Target, a putative secreted protein from Cryobacterium (possibly one domain of it): MVIVTHRVLDNPISGAVVDLPVGDTLEIRLNQIGGAGYLWKVADEPVNVHLDEDRLDHVAGAMPGAAAGRILTFRAVSDGTGRLRLALVRPWEDAPIEQVEVEVNVTA

Starting binder, a 113-residue nanobody: QVQLQESGGGLVQAGGSLRLSCAASGNISSDYVMGWYRQAPGKEREFVAAIIFGVYTFYADSVKGRFTISRDNAKNTVYLQMNSLKPEDTAVYYCASKDGEYWGQGTQVTVSS

The site lay across target strands bearing L39, L56 and R70, flanked by the glycine-rich stretch G34–G37 and a loop carrying P91 and W92. The nanobody first met the strands mainly through Y32 and V33 of CDR1, while its CDR2 covered the glycines and joined framework F47 against target W92. Residues are numbered sequentially along each chain, without an antibody numbering scheme.

All structures and binding outcomes here were computed, and none was measured experimentally. Each step mutated the best design so far, called the parent.

## Step 1: positions 33, 99 and 101

Together, V33→Y, D99→V and E101→R improved predicted binding. Y33 kept valine's contacts with target L39 and P91. In CDR3, two acids that had made no steady contact gave way to V99, which packed against target L39, K41 and P91, and R101, which formed a salt bridge with target E45 and touched L51. Binder Y32 also gained a hydrogen bond to target D54, and binder Y37 one to the backbone of P91. Added nonpolar packing and charge pairing probably both helped, and this design became the parent.

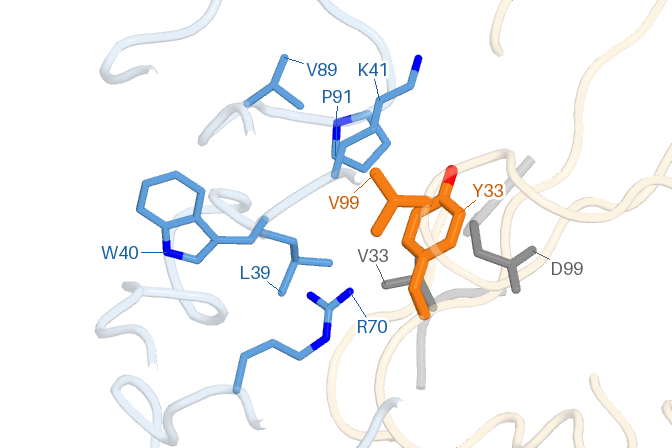
D99→V and V33→Y near target L39, K41 and P91, with old side chains in gray, new ones in orange and target residues in blue. Throughout, dashed lines are the polar contacts of just the one model drawn; a bond that most other predictions lack is treated as absent in the text.

## Step 2: positions 31 and 58

D31→Y with F58→V was predicted to destabilize the complex greatly. Neither residue at 31 made steady contact. F58 had spanned target A36, G37 and W92, whereas valine reached only W92, and binder A50 and I52 lost contacts too. Removing the ring may have loosened CDR2 as a whole.

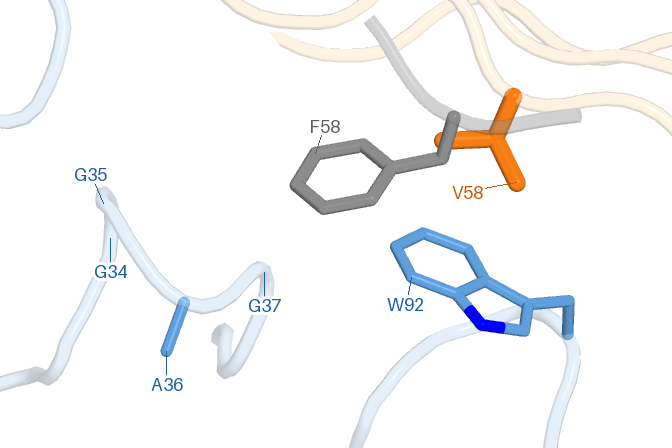
F58→V beside target A36, G37 and W92.

## Step 3: positions 56 and 58

Predicted binding fell with Y56→E and F58→W. Tryptophan preserved phenylalanine's contacts, but glutamate only grazed target G35 and G65, where tyrosine had rested on G35 and A66. Binder I52 and F53 both left target G34. A carboxylate was probably a poor cover for these small, uncharged residues.

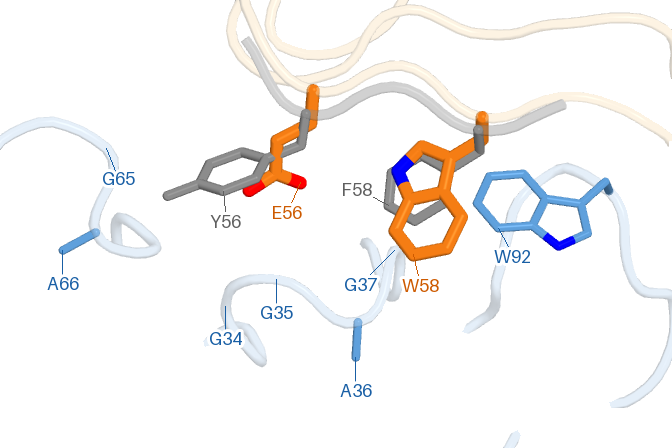
F58→W and Y56→E near target G35, G37, A66 and W92.

## Step 4: positions 33, 56 and 58

The combination Y33→F, Y56→G and F58→I reduced predicted binding. F33 still met target L39 and P91, but G56 made no steady contact and I58 retained only target W92. The nanobody shifted, with its I52 leaving target G34 and G37 for P91, plausibly because CDR2 had lost two supporting rings.

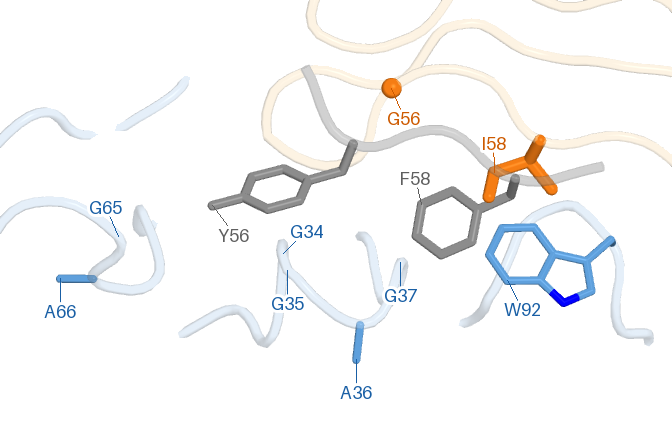
F58→I and Y56→G near target G35, A36, G37 and W92.

## Step 5: positions 31 and 32

D31→L and Y32→S were together predicted to destabilize the complex. Position 31 again stayed clear of the target. Y32 had packed against target L39, D54, L56 and R70 and hydrogen-bonded to D54 and R70; serine kept only the L56 contact. Its hydroxyl was presumably too close to the backbone to reach those polar partners.

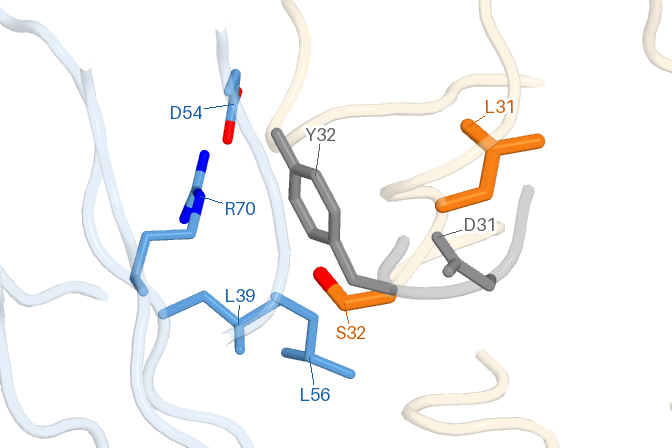
Y32→S and D31→L with target L39, D54, L56 and R70.

## Step 6: positions 31, 33 and 53

With D31→Y, Y33→R and F53→M, predicted binding dropped sharply. The nanobody could not be placed reliably, so its new contacts were unknown. In the parent, Y33 lay on nonpolar target L39 and P91, an unlikely home for a charge, and F53 spanned target G34, L39, L56, P64–A66 and A68.

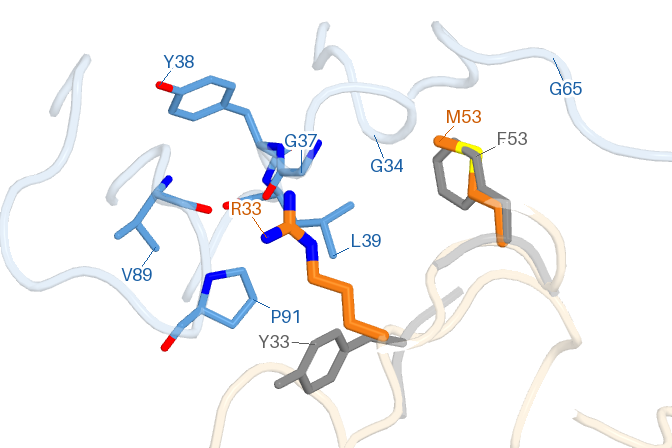
F53→M and Y33→R near target G34, L39 and P91, with the variant laid onto the parent's pose.

## Step 7: positions 53 and 98

Predicted binding improved with F53→L and K98→N. Leucine kept only target G34 and L56 from the ring's broad footprint. N98 hydrogen-bonded to target D54, whose backbone the lysine had bound, and binder I28 came to rest on target D52 and D54. These gains may have outweighed the lost packing, though neither mutation was tested alone. Both passed into the new parent.

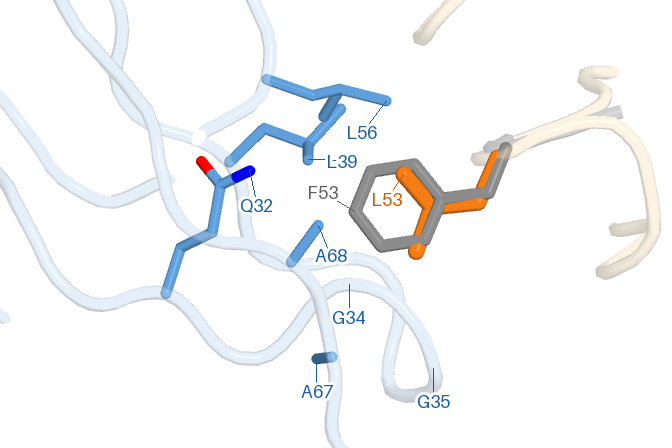
F53→L beside target G34, L39, L56 and A68.

## Step 8: positions 33 and 101

Y33→W and R101→E greatly reduced predicted binding. W33 still packed on target L39 and P91, but E101 lost the salt bridge to target E45 and the contact with L51. Binder I28 and Y37 also disengaged. An acid was unlikely to suit a position facing E45, although tryptophan's bulk may have contributed.

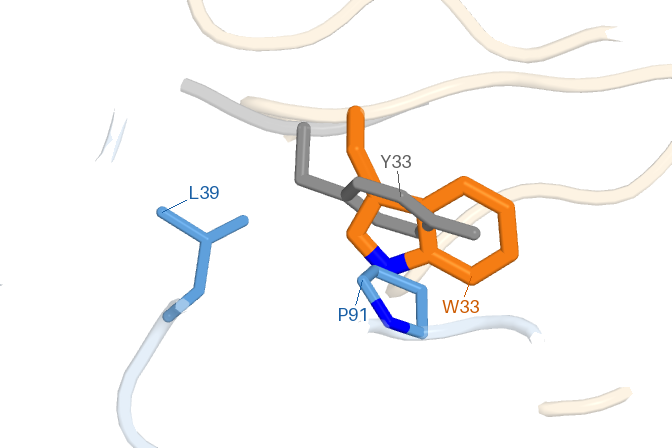
Y33→W against target L39 and P91.

## Step 9: positions 33, 56 and 58

Y33→L, Y56→H and F58→I were predicted to destabilize the complex severely. No dependable binding orientation emerged. Three aromatic residues that had covered target L39, P91, G35–G37 and W92 were replaced by smaller ones, and their separate effects could not be resolved.

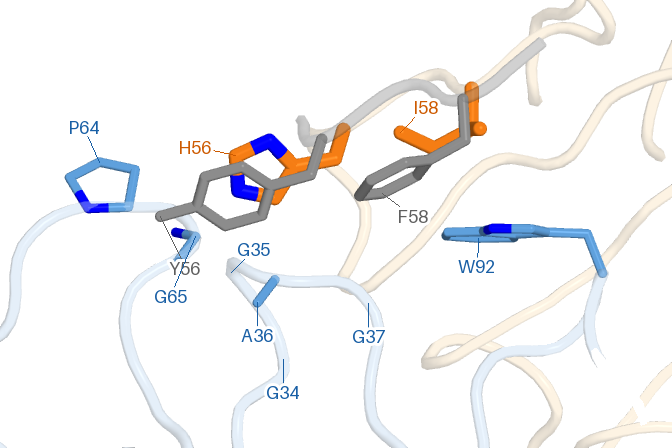
F58→I and Y56→H near target G35, G37 and W92.

## Step 10: positions 28, 52 and 101

A large reduction in predicted binding followed I28→W, I52→S and R101→W. The placement was again uncertain. Binder I52 had filled the space among target G34, G37, L39 and W92, which a small polar serine probably could not do. Tryptophan could not supply R101's charge, and at 28 it added bulk beside target D52 and D54.

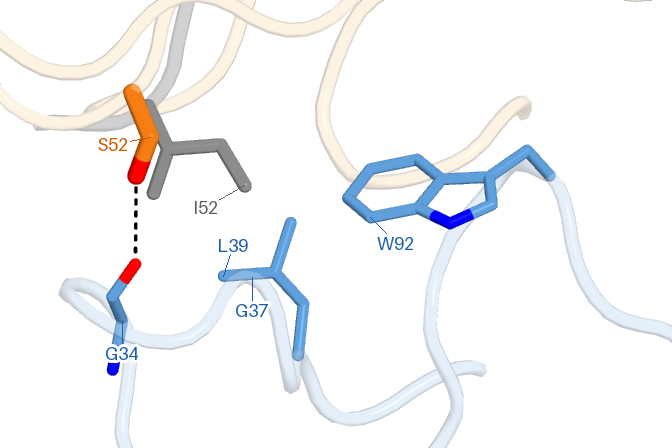
I52→S among target G34, G37, L39 and W92.

## Step 11: positions 33 and 58

Pairing Y33→T with F58→W strongly reduced predicted binding. Threonine touched target L39 but no longer P91, while binder Y32 lost L39 and binder I28 lost both target aspartates. W58 kept the phenylalanine's partners, so the contacts pointed toward position 33, without clearing the tryptophan.

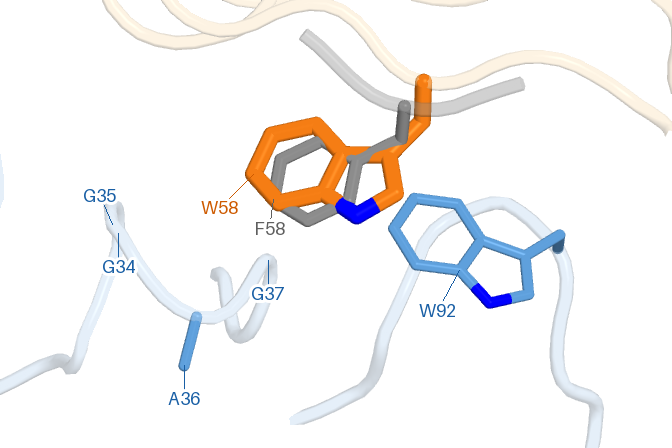
F58→W beside target A36, G37 and W92.

## Step 12: positions 58 and 99

The mutations F58→N and V99→L were predicted to destabilize the complex considerably. L99 had the same target partners as valine, whereas N58 retained only target W92. Binder Y32, Y37 and A50 each lost an interaction. The missing ring, a leucine too long for its niche, or both could have been responsible.

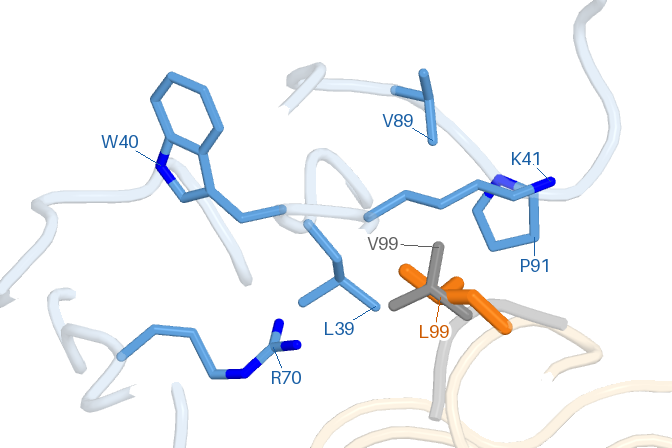
V99→L near target L39, K41 and P91.

## Step 13: positions 53, 98 and 101

Predicted binding was much reduced by L53→D, N98→P and R101→K. D53 gained a hydrogen bond to target Q32 but left G34. Proline, lacking a hydrogen-bond donor, lost target D54, and K101 made no steady contact despite its positive charge. Arginine's longer reach and guanidinium group may therefore have mattered at target E45.

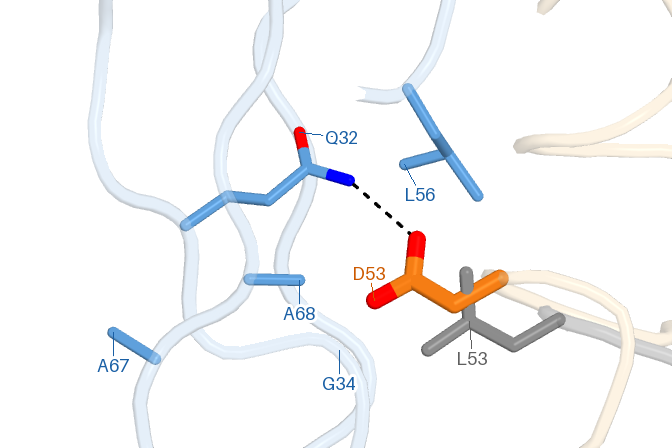
L53→D near target Q32, G34 and L56.

## Step 14: positions 28, 33 and 99

I28→L, Y33→M and V99→G lowered predicted binding substantially. M33 added a contact with target W92, but L28 lost target D52 and D54, and G99 merely brushed P91. The hydrogen bonds from binder Y37 and N98 also disappeared, suggesting that valine's packing had helped seat CDR3.

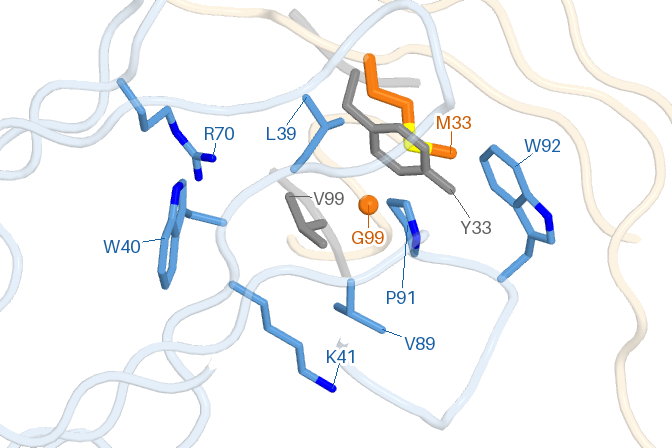
V99→G and Y33→M near target L39, K41, P91 and W92.

## Step 15: positions 53, 58 and 100

L53→F, F58→H and G100→N were jointly predicted to stabilize the complex. F53 recovered its broad footprint, including target P64–A66 and A68, and binder Y56 regained A66. H58 gave up target A36 and G37 but both packed against and hydrogen-bonded to W92, while N100 only skimmed target P91. Histidine's polar ring may have compensated for the lost contacts in a way the earlier small replacements could not. All three mutations were carried forward.

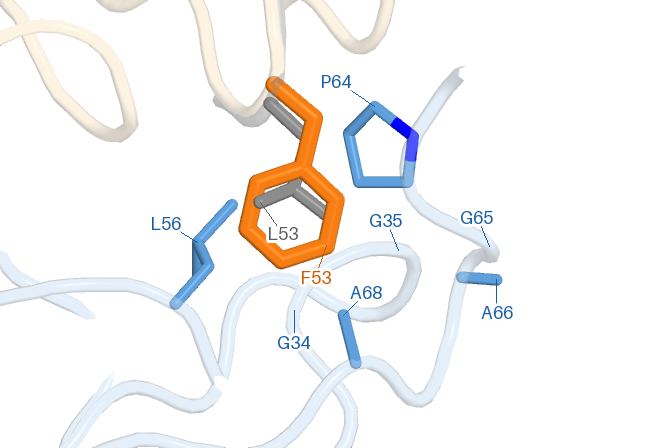
L53→F beside target G34, L56, P64, G65, A66 and A68.

## Step 16: positions 52, 56 and 98

Introducing I52→R, Y56→A and N98→L caused a steep fall in predicted binding. The complex had no trustworthy arrangement. Arginine brought a long, charged chain to the nonpolar space by target L39 and W92, alanine removed the ring over target G35 and A66, and leucine's side chain could not hydrogen-bond to target D54. Any of these might have been costly.

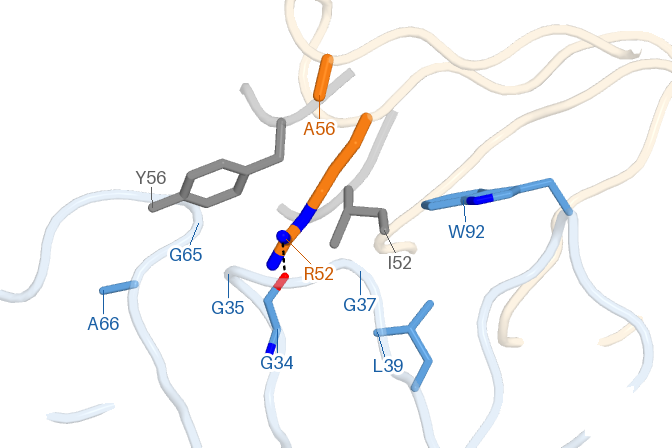
I52→R and Y56→A near target G35, G37, L39 and W92.

## Step 17: positions 32 and 53

Y32→M together with F53→I reduced predicted binding. Methionine still packed on target L39, L56 and R70 but lost both hydrogen bonds, and I53 kept only target G34 and L56. Because leucine had made those same two contacts in an improved design, the change at 32 seemed the likelier cause.

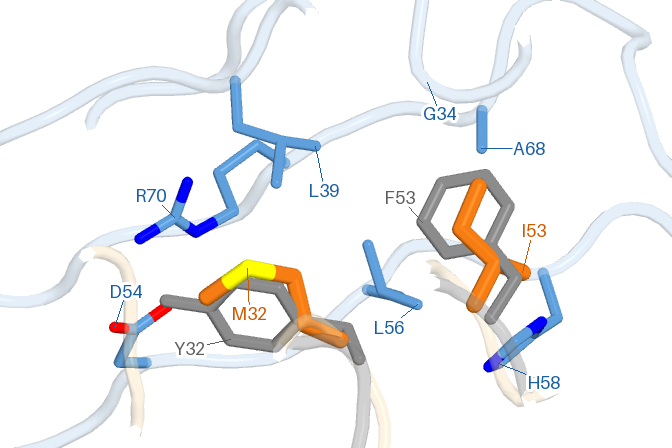
F53→I and Y32→M with target G34, L39, D54, L56 and R70.

## Step 18: positions 32 and 33

The double mutation Y32→F and Y33→F was predicted to destabilize the complex. F33 kept tyrosine's contacts, whereas F32 lost target L39 and the hydrogen bonds to D54 and R70. Binder F53 also withdrew from target L39, P64 and A68. As only two hydroxyls had been removed, the one on Y32 was probably important.

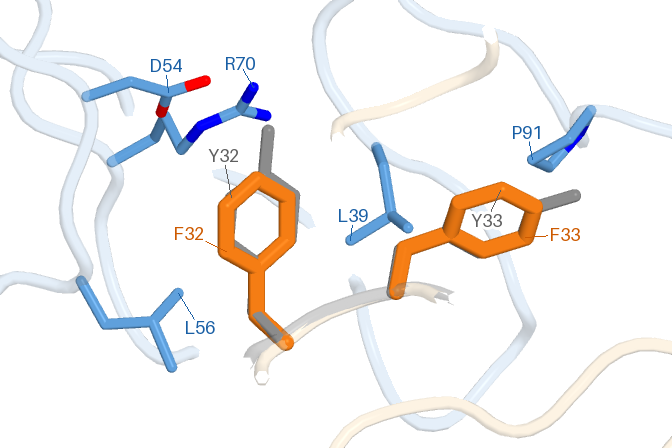
Y32→F and Y33→F with target L39, D54, R70 and P91.

## The resulting design

The best design came from step 15: QVQLQESGGGLVQAGGSLRLSCAASGNISSDYYMGWYRQAPGKEREFVAAIIFGVYTHYADSVKGRFTISRDNAKNTVYLQMNSLKPEDTAVYYCASNVNRYWGQGTQVTVSS

It carried V33→Y, F58→H, K98→N, D99→V, G100→N and E101→R, with position 53 restored to phenylalanine. Its interface was modelled with confidence, and its predicted binding was greatly improved over the start.

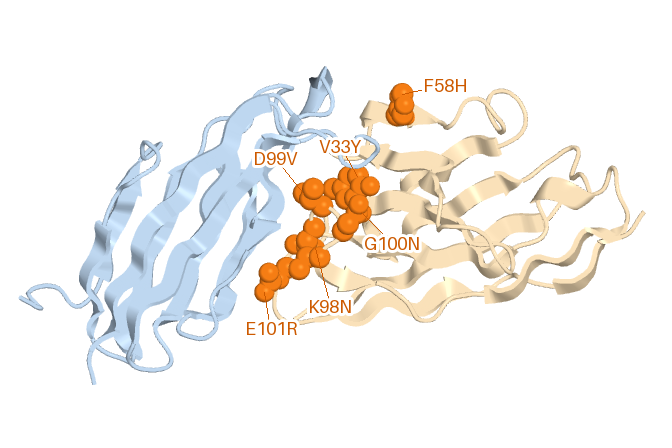
The final complex, with the target in pale blue, the binder in pale orange and side chains that differ from the start as orange spheres.

Since mutations always came in groups, preferences at single positions remained inferences. The predictions favored nonpolar cover over target L39, P91 and W92, supplied by binder Y33, I52 and V99 with framework F47. Along the target's glycine-rich stretch they favored tyrosine at binder position 56 and phenylalanine or leucine at 53. At 58, they favored a modest ring against target W92, with histidine adding a hydrogen bond.

Around this core, the favored polar partners were binder Y32 for target D54 and R70, N98 for D54, Y37 for the P91 backbone and R101 for E45, with I28 resting against target D52 and D54. The predictions argued against removing the Y32 hydroxyl, putting charged or very small residues into the nonpolar core, stripping the rings from 56 and 58, or replacing R101, even with lysine.